# Side-chain substitutions in a minibinder against a manganese transport protein

An exposed strand edge poses a double chemical problem: its backbone needs hydrogen-bond partners, while the surrounding hydrophobic and charged side chains need compatible neighbours. A 79-residue minibinder was modelled against such a site on a manganese transport protein from Verrucomicrobiota. All structures were predicted, and every outcome was computed from them rather than measured.

Target sequence: MYQKILVALDASASDQELLPAITQLATLMQSQLLLVHVADGWAARNFDQLKLAESEEMKQDLNYLETTAASLRSTSGLTVNIRLVLGEPPDQLLKVAAEENIDLIALASHGHRLIGDIIHGSTIDAVRHKATVPLFVVPPKRTP

Starting binder: DEELIEKVKEEAEQIRKIFKLFYKQGLGVPMFFPVDGEYYVAGPVENEENEDEFILEVYHDHDDELDLVLEIEFDLNED

Computed backbone of the complex, before any changes:
């Protein structure tokens, strides 16, 4: 069950909650991980004006993915691959999931803990209505 | 439909060890899953009457409303 998991990273604090949880799940299920970040497609639409800034941001995003993957491989022994894509997160996550034969998508809830609030998160709302695979959603930790 | 609910229960049973793993850590991680073109969400809750169990609540996600369709008790000490 769950041979290949897509992990949606957005280079924010929510990744810090998502990664430990998905690492435990993948260890339990003996899964491979595909770390995916969807970079904003706005720069592609305005290519002439922001080309240099976009290039540096994409390099930073790619470096984040590579560093994160190396850390996970070192600490967990899991097979971890990365993919950086441009565009709208829900569309690109679903596209990559189909292209890579993903059988689980892992997402953070971005500050929501209640299921009734989680379903209205912008990415989760869009993905769950079109997904053909399960979603694993990691809420923020409860503060003591 | 009884056939659909039985398939939903079977899916929830197959993923129970995931909920056990995170419930023992105090994490209520929801999972969403499709069954026959419908979408469901499962999440663990405390069994106030039996601390050796947790209850998995399963909701039908329909038109952005959550309708409880199943409650499944799981023993924390058994896989």
């Amino acid at each position: 069950m769950y041979q290949k998991i897509l992990v949606a990273l957005d280079a924010s604090a929510s990744d810090q909650e998502l990664l430990p949880a998905i690492t435990q799940l993948a260890t339990l299920m003996q899964s491979q991980l595909l770390l995916v970040h969807v970079a904003d497609g706005w720069a592609a639409r305005n290519f002439d004006q922001l080309k240099l800034a976009e290039s540096e941001e994409m390099k930073q995003d790619l470096n984040y993915l590579e560093t994160t993957a190396a850390s996970l491989r070192s600490t967990s022994g899991l097979t971890v691959n990365i993919r950086l894509v441009l565009g709208e997160p829900p569309d690109q996550l679903l596209k990559v999931a189909a292209e890579e034969n993903i059988d689980l998508i892992a997402l953070a809830s971005h500050g929501h803990r209640l299921i009734g609030d989680i379903i209205h998160g912008s990415t989760i709302d869009a993905v769950r209505h079109k997904a053909t695979v399960p979603l694993f959603v990691v809420p923020p930790k409860r503060t003591p | 439909d009884e056939e659909l609910i039985e398939k939903v229960k079977e899916e929830a049973e197959q993923i129970r060890k995931i909920f056990k793993l995170f419930y023992k850590q105090g994490l209520g991680v929801p999972m969403f899953f499709p069954v026959d073109g419908e979408y469901y969400v499962a999440g663990p809750v405390e069994n106030e009457e039996n601390e050796d169990e947790f209850i998995l609540e399963v909701y039908h996600d329909h038109d952005d409303e959550l309708d409880l369709v199943l409650e499944i008790e799981f023993d924390l000490n058994e896989d």

The binder's first strand paired with target L135 and V137. Its first helix lay against target A21, Q24 and L25, and its later strands reached target I115, I119 and R128. Each candidate was made from, and compared with, the best design so far, called the template. Substitutions always refer to the binder.

## D61E and L66F

Binder D61 formed a salt bridge with target R128, while binder L66 touched target I115 and I119. The candidate underperformed in silico. E61 kept the bridge and hydrogen-bonded to target H129, but F66 missed target I115. Binder Y39 also shifted away from target L135, and these mixed changes identified no single cause.

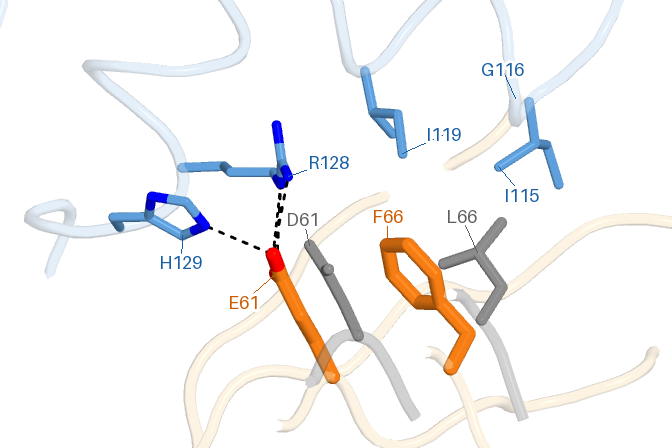
D61E and L66F near target I115, I119, R128 and H129, with old side chains gray, new ones orange and target residues blue. Dashes in these pictures mark polar contacts in a single prediction; the text follows the consensus of the predictions, so the two can differ.

## K17H, F32E and Y39H

Binder K17, F32 and Y39 touched, respectively, target M29, the hydrophobic patch of target I118, I119, L135 and V137, and target R128 and L135. This combination underperformed severely in silico. No reliable arrangement of the complex emerged. Burying a carboxylate in place of F32 was a plausible cause, though it was not tested alone.

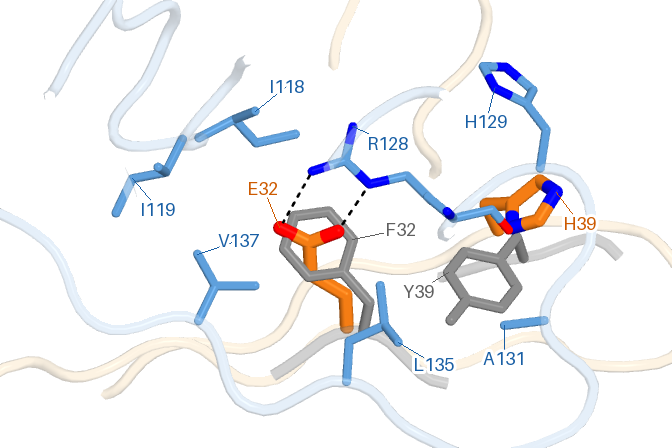
F32E and Y39H beside target I118, I119, R128, L135 and V137.

## F22W and L66V

The helical binder residue F22 nestled among target A21, Q24, L25 and F136, and binder L66 spanned target I115 and I119. In silico, the pair underperformed by a wide margin. W22 lost target A21 and Q24, and V66 lost target I115, suggesting that the indole fitted awkwardly and valine reached too little.

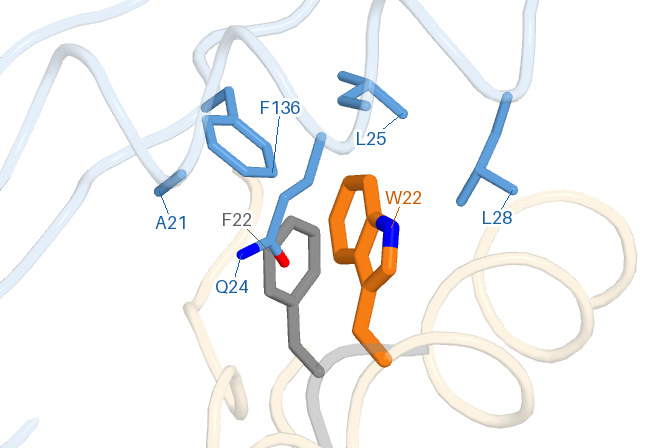
F22W among target A21, Q24, L25 and F136.

## I18M and F22Y

Binder I18 rested against target Y2, L25 and M29, beside the pocket holding binder F22. The result was marked underperformance in silico. M18 kept those partners and added target M1, but Y22 left target A21, and binder Q25 lost its hydrogen bond to target Q24. Together, the substitutions may have unsettled the helix's seating.

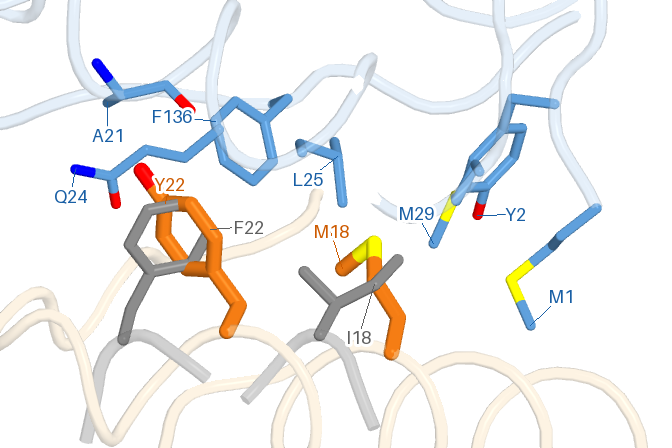
I18M and F22Y facing target Y2, A21, L25, M29 and F136.

## F22W and Y39D

Binder F22 occupied the pocket beside target L25, while binder Y39 leaned on target R128 and L135 and hydrogen-bonded to the backbone of target V133. The candidate greatly underperformed in silico. W22 traded target Q24 and L25 for V138. D39 hydrogen-bonded to target H129, which probably could not replace the ring's nonpolar contacts.

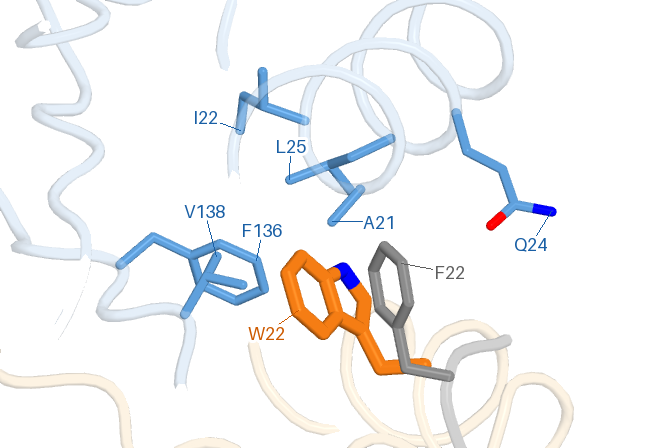
F22W near target A21, L25, F136 and V138.

## F22Y, F32Y and G43W

Binder F22 and F32 covered hydrophobic patches around target F136 and V137, respectively, whereas binder G43 only grazed target I115. Together these substitutions underperformed heavily in silico. W43 reached target I115 and I118, but Y22 lost target A21 and Q24, and Y32 lost target I118. The added bulk apparently did not offset disturbing both aromatic sites.

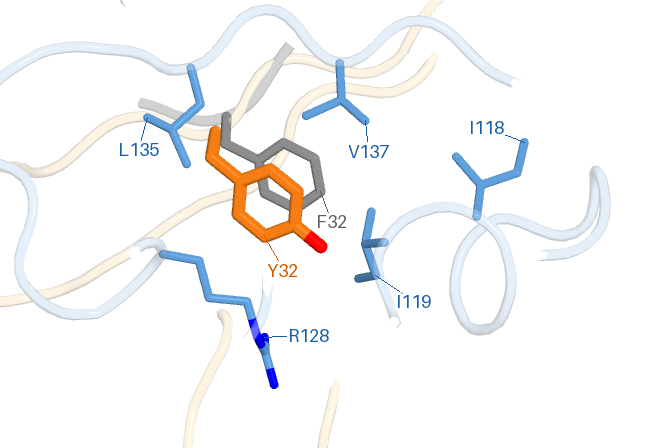
F32Y against target I118, I119, R128, L135 and V137.

## L21Q and D64L

Binder L21 touched target Q24. Binder D64, in a loop, made a salt bridge to target R128 and a hydrogen bond to H129, despite lying near the like-charged target D125. This candidate underperformed in silico. Q21 met target L28, while L64 found no lasting partner. Losing the polar bonds may have cost more than relieving the repulsion gained.

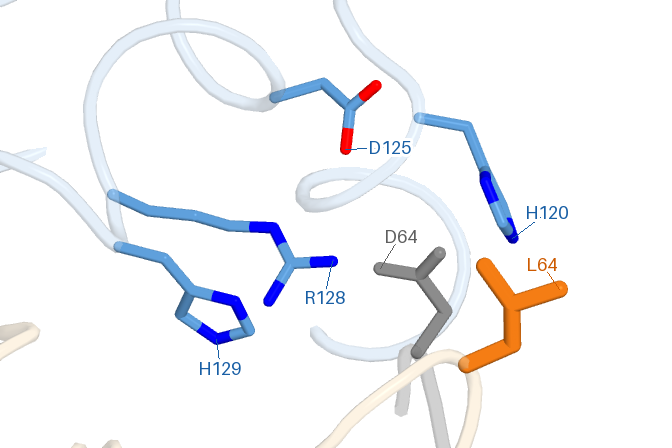
D64L near target H120, D125, R128 and H129.

## F22Y, P30D and P34L

Binder F22 sat beside target A21 and L25. On the paired strand, binder P30 touched target I115, V137 and P139, and binder P34 touched target V133 and P134. The candidate roughly matched the template in silico and was not adopted. Y22 hydrogen-bonded to the backbone of target A21 and L25, D30 formed a salt bridge with target R113, and L34 met target T132. These polar gains may have balanced binder F32's separation from target I118 and I119.

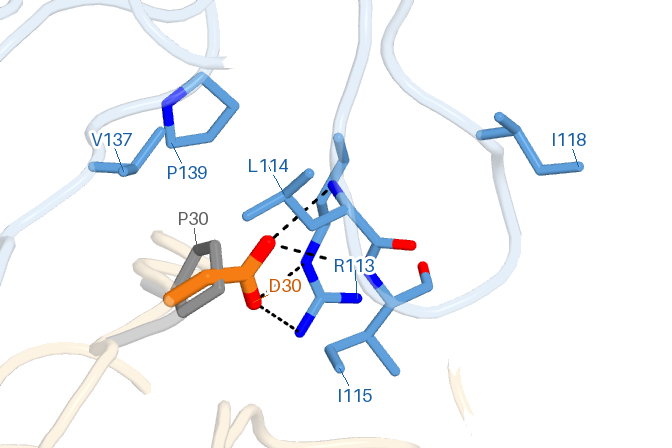
P30D near target R113, L114, I115 and V137.

## L21K, F32Y and L66G

Binder L21 contacted target Q24, while binder F32 and L66 shared target I119. Substantial underperformance followed in silico. The binder shifted, K21 and G66 lacked stable partners, and Y32 left target I118 and I119 to hydrogen-bond with H120. Uncovering those isoleucines was a likely penalty.

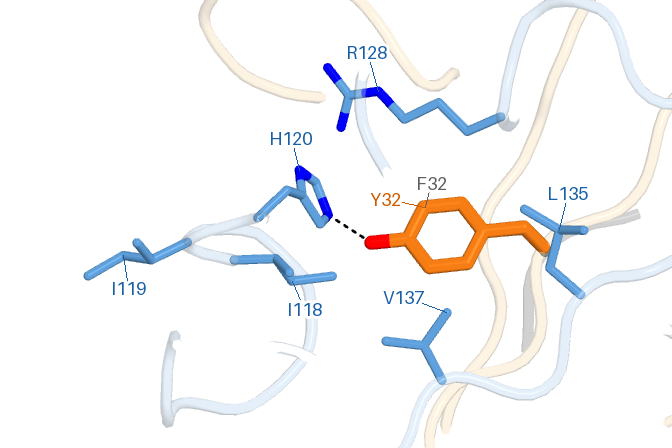
F32Y beside target I118, I119, H120 and L135.

## G28P and L66F

Binder G28, in the loop before the paired strand, brushed target P139, and binder L66 covered target I115 and I119. The pair outperformed the template in silico and replaced it. P28 had no persistent partner in this model, F66 held both isoleucines, and binder F32 gained target I124. Proline may have stiffened the loop while the ring improved coverage. Since L66F had underperformed alongside D61E, it was not a dependable gain by itself.

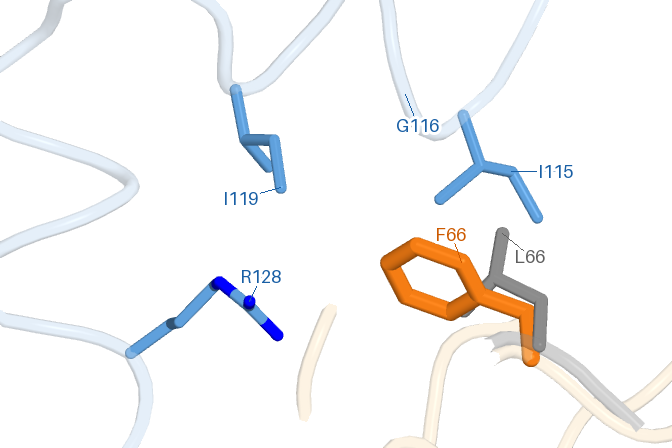
L66F over target I115 and I119.

## I18V, F22H and M31L

Binder I18, F22 and M31 all converged on target F136, with the first and last also touching target Y2. Against the new template, the candidate underperformed sharply in silico. V18 retained only target L25, H22 lost target A21 and F136, and L31 exchanged target Y2 for P134. Smaller or more polar side chains probably loosened this cluster.

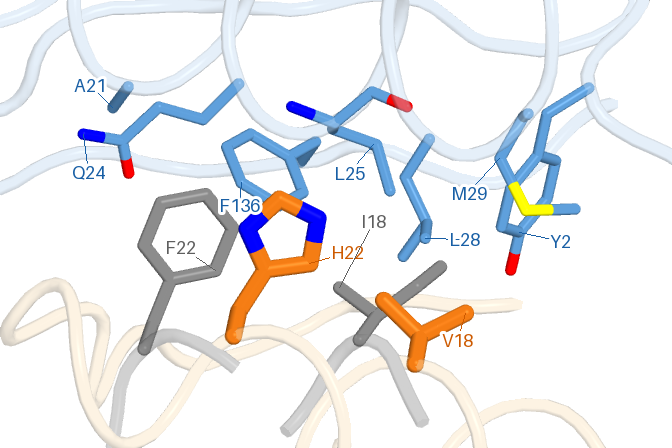
I18V and F22H near target Y2, A21, L25 and F136.

## K17R and Y39F

Binder K17 touched target M29. Binder Y39 now lay against target R128 and H129, hydrogen-bonding to the latter's backbone. Performance in silico was essentially unchanged, so the template stayed. R17 moved to target L28, and F39 kept both neighbours without the hydrogen bond, suggesting that the ring mattered more than its hydroxyl.

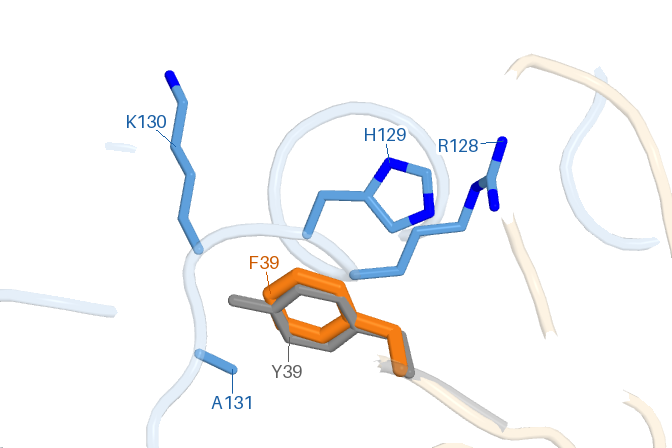
Y39F alongside target R128 and H129.

## L21A, F22K and D61W

Binder L21 skimmed target Q24 and L28, binder F22 filled the pocket at target F136, and binder D61 bonded to target R128 and H129. The trio underperformed drastically in silico. The complex could not be modelled with confidence. Placing a charge in the hydrophobic pocket and removing a salt bridge were both plausible causes.

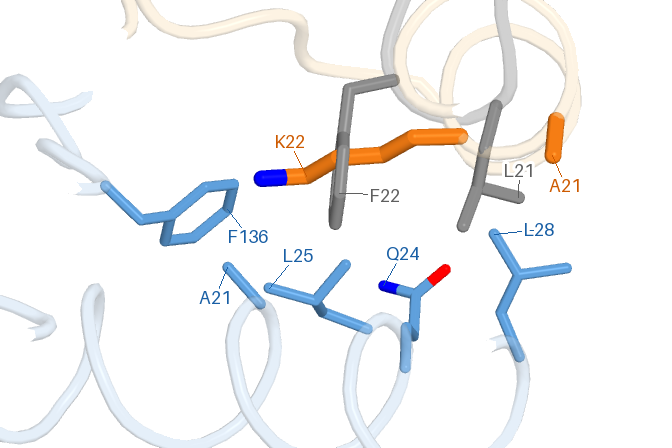
L21A and F22K, overlaid on the template's pose, near target A21, Q24, L25 and F136.

## Y39I, D61V and F66Y

Binder Y39 and D61 both engaged target R128 and H129, and binder F66 covered target I115 and I119. In silico, this candidate underperformed considerably. I39 scarcely reached target R128, V61 turned to target I119, and Y66 exchanged target I115 for G116. Loss of both the ring and the carboxylate beside the arginine probably contributed.

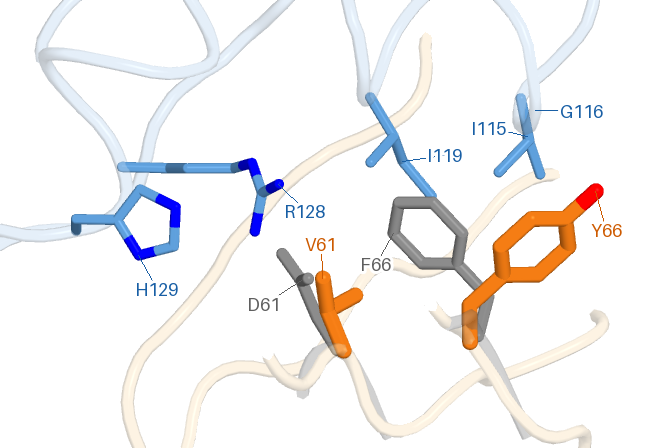
D61V and F66Y near target I115, I119, R128 and H129.

## P30F, Y40F and L76I

Binder P30 touched target I118 and V137 and shared a backbone hydrogen bond with the latter, whereas binder Y40 and L76 had no regular target partners. The candidate outperformed in silico and became the template, retaining P28 and F66. F30 kept the backbone bond and covered target I115 and I118, while F40 and I76 remained off the interface. The ring at position 30 offered the most direct explanation, although its effect was not isolated.

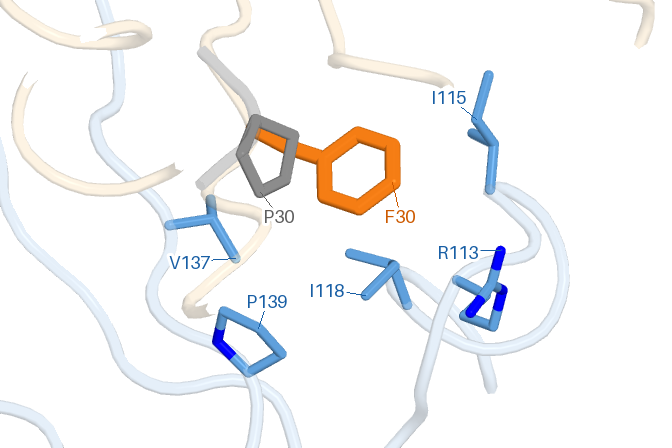
P30F beside target I115, I118 and V137.

## K17R and D63G

Neither binder K17 nor binder D63 contacted the target consistently in this template. The candidate performed about equally in silico and was set aside. R17 grazed target L28 and M29, and the backbone of G63 hydrogen-bonded to target R128. These peripheral contacts apparently added little.

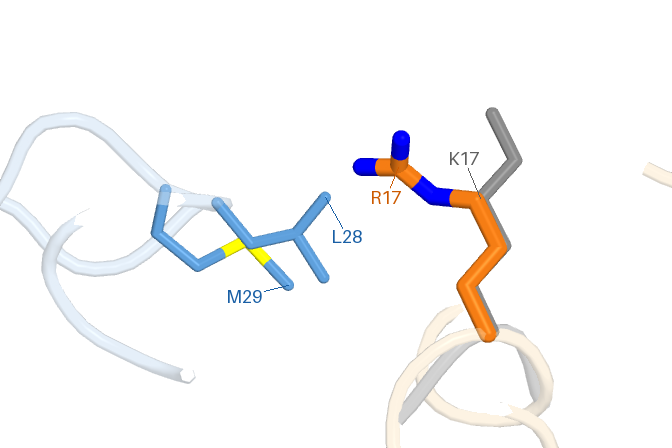
K17R near target L28 and M29.

## Q25Y and L27F

Binder Q25 hydrogen-bonded to target Q24, and binder L27 lay against target V138 and P139. The substitutions underperformed in silico. Y25 lost the hydrogen bond, F27 swung toward target P20 and A21, and binder P28 lost the contact it had in the template with target P139. The larger rings may have displaced the helix end and loop.

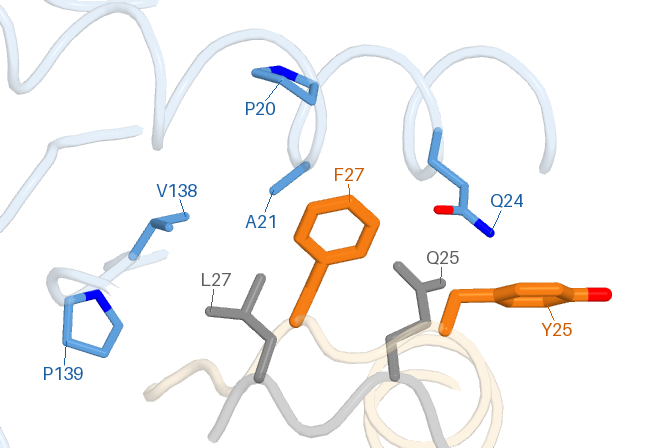
Q25Y and L27F near target P20, A21, Q24, V138 and P139.

## What the predictions favored

The best design carried G28P, P30F, Y40F, F66 from L66F, and L76I. It far outperformed the starting binder in silico, and its interface was predicted with confidence.

Final binder: DEELIEKVKEEAEQIRKIFKLFYKQGLPVFMFFPVDGEYFVAGPVENEENEDEFILEVYHDHDDEFDLVLEIEFDINED

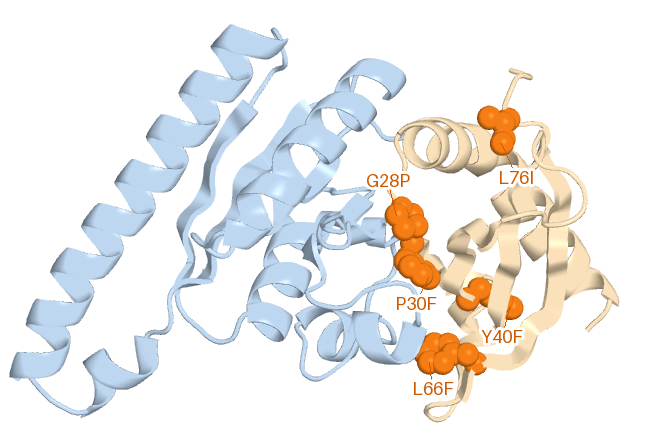
The final complex, with the target pale blue, the binder pale orange and side chains differing from the start as orange spheres.

The predictions favored backbone pairing of binder positions 30 and 32 with target V137 and L135, flanked by hydrophobic side chains. On one side, binder F30, F32 and F66 covered target I115, I118, I119 and I124. On the other, binder I18, F22 and M31 enclosed target F136 and its neighbours. Phenylalanine appeared preferable at binder positions 22 and 32, although tyrosine at 22 was tolerated in one combination.

Around target R128 and H129, the models favored an aromatic ring at binder position 39 and aspartates at 61 and 64. Binder Q25, L27 and P28 suited the helix end and loop, while position 17 accepted lysine or arginine.

The changes to avoid were charges at binder positions 22 and 32, tryptophan at 22, tyrosine at 32, small residues at 66, and removal of the carboxylates facing target R128. Because substitutions were always tested in groups, these preferences remained inferences about predicted binding.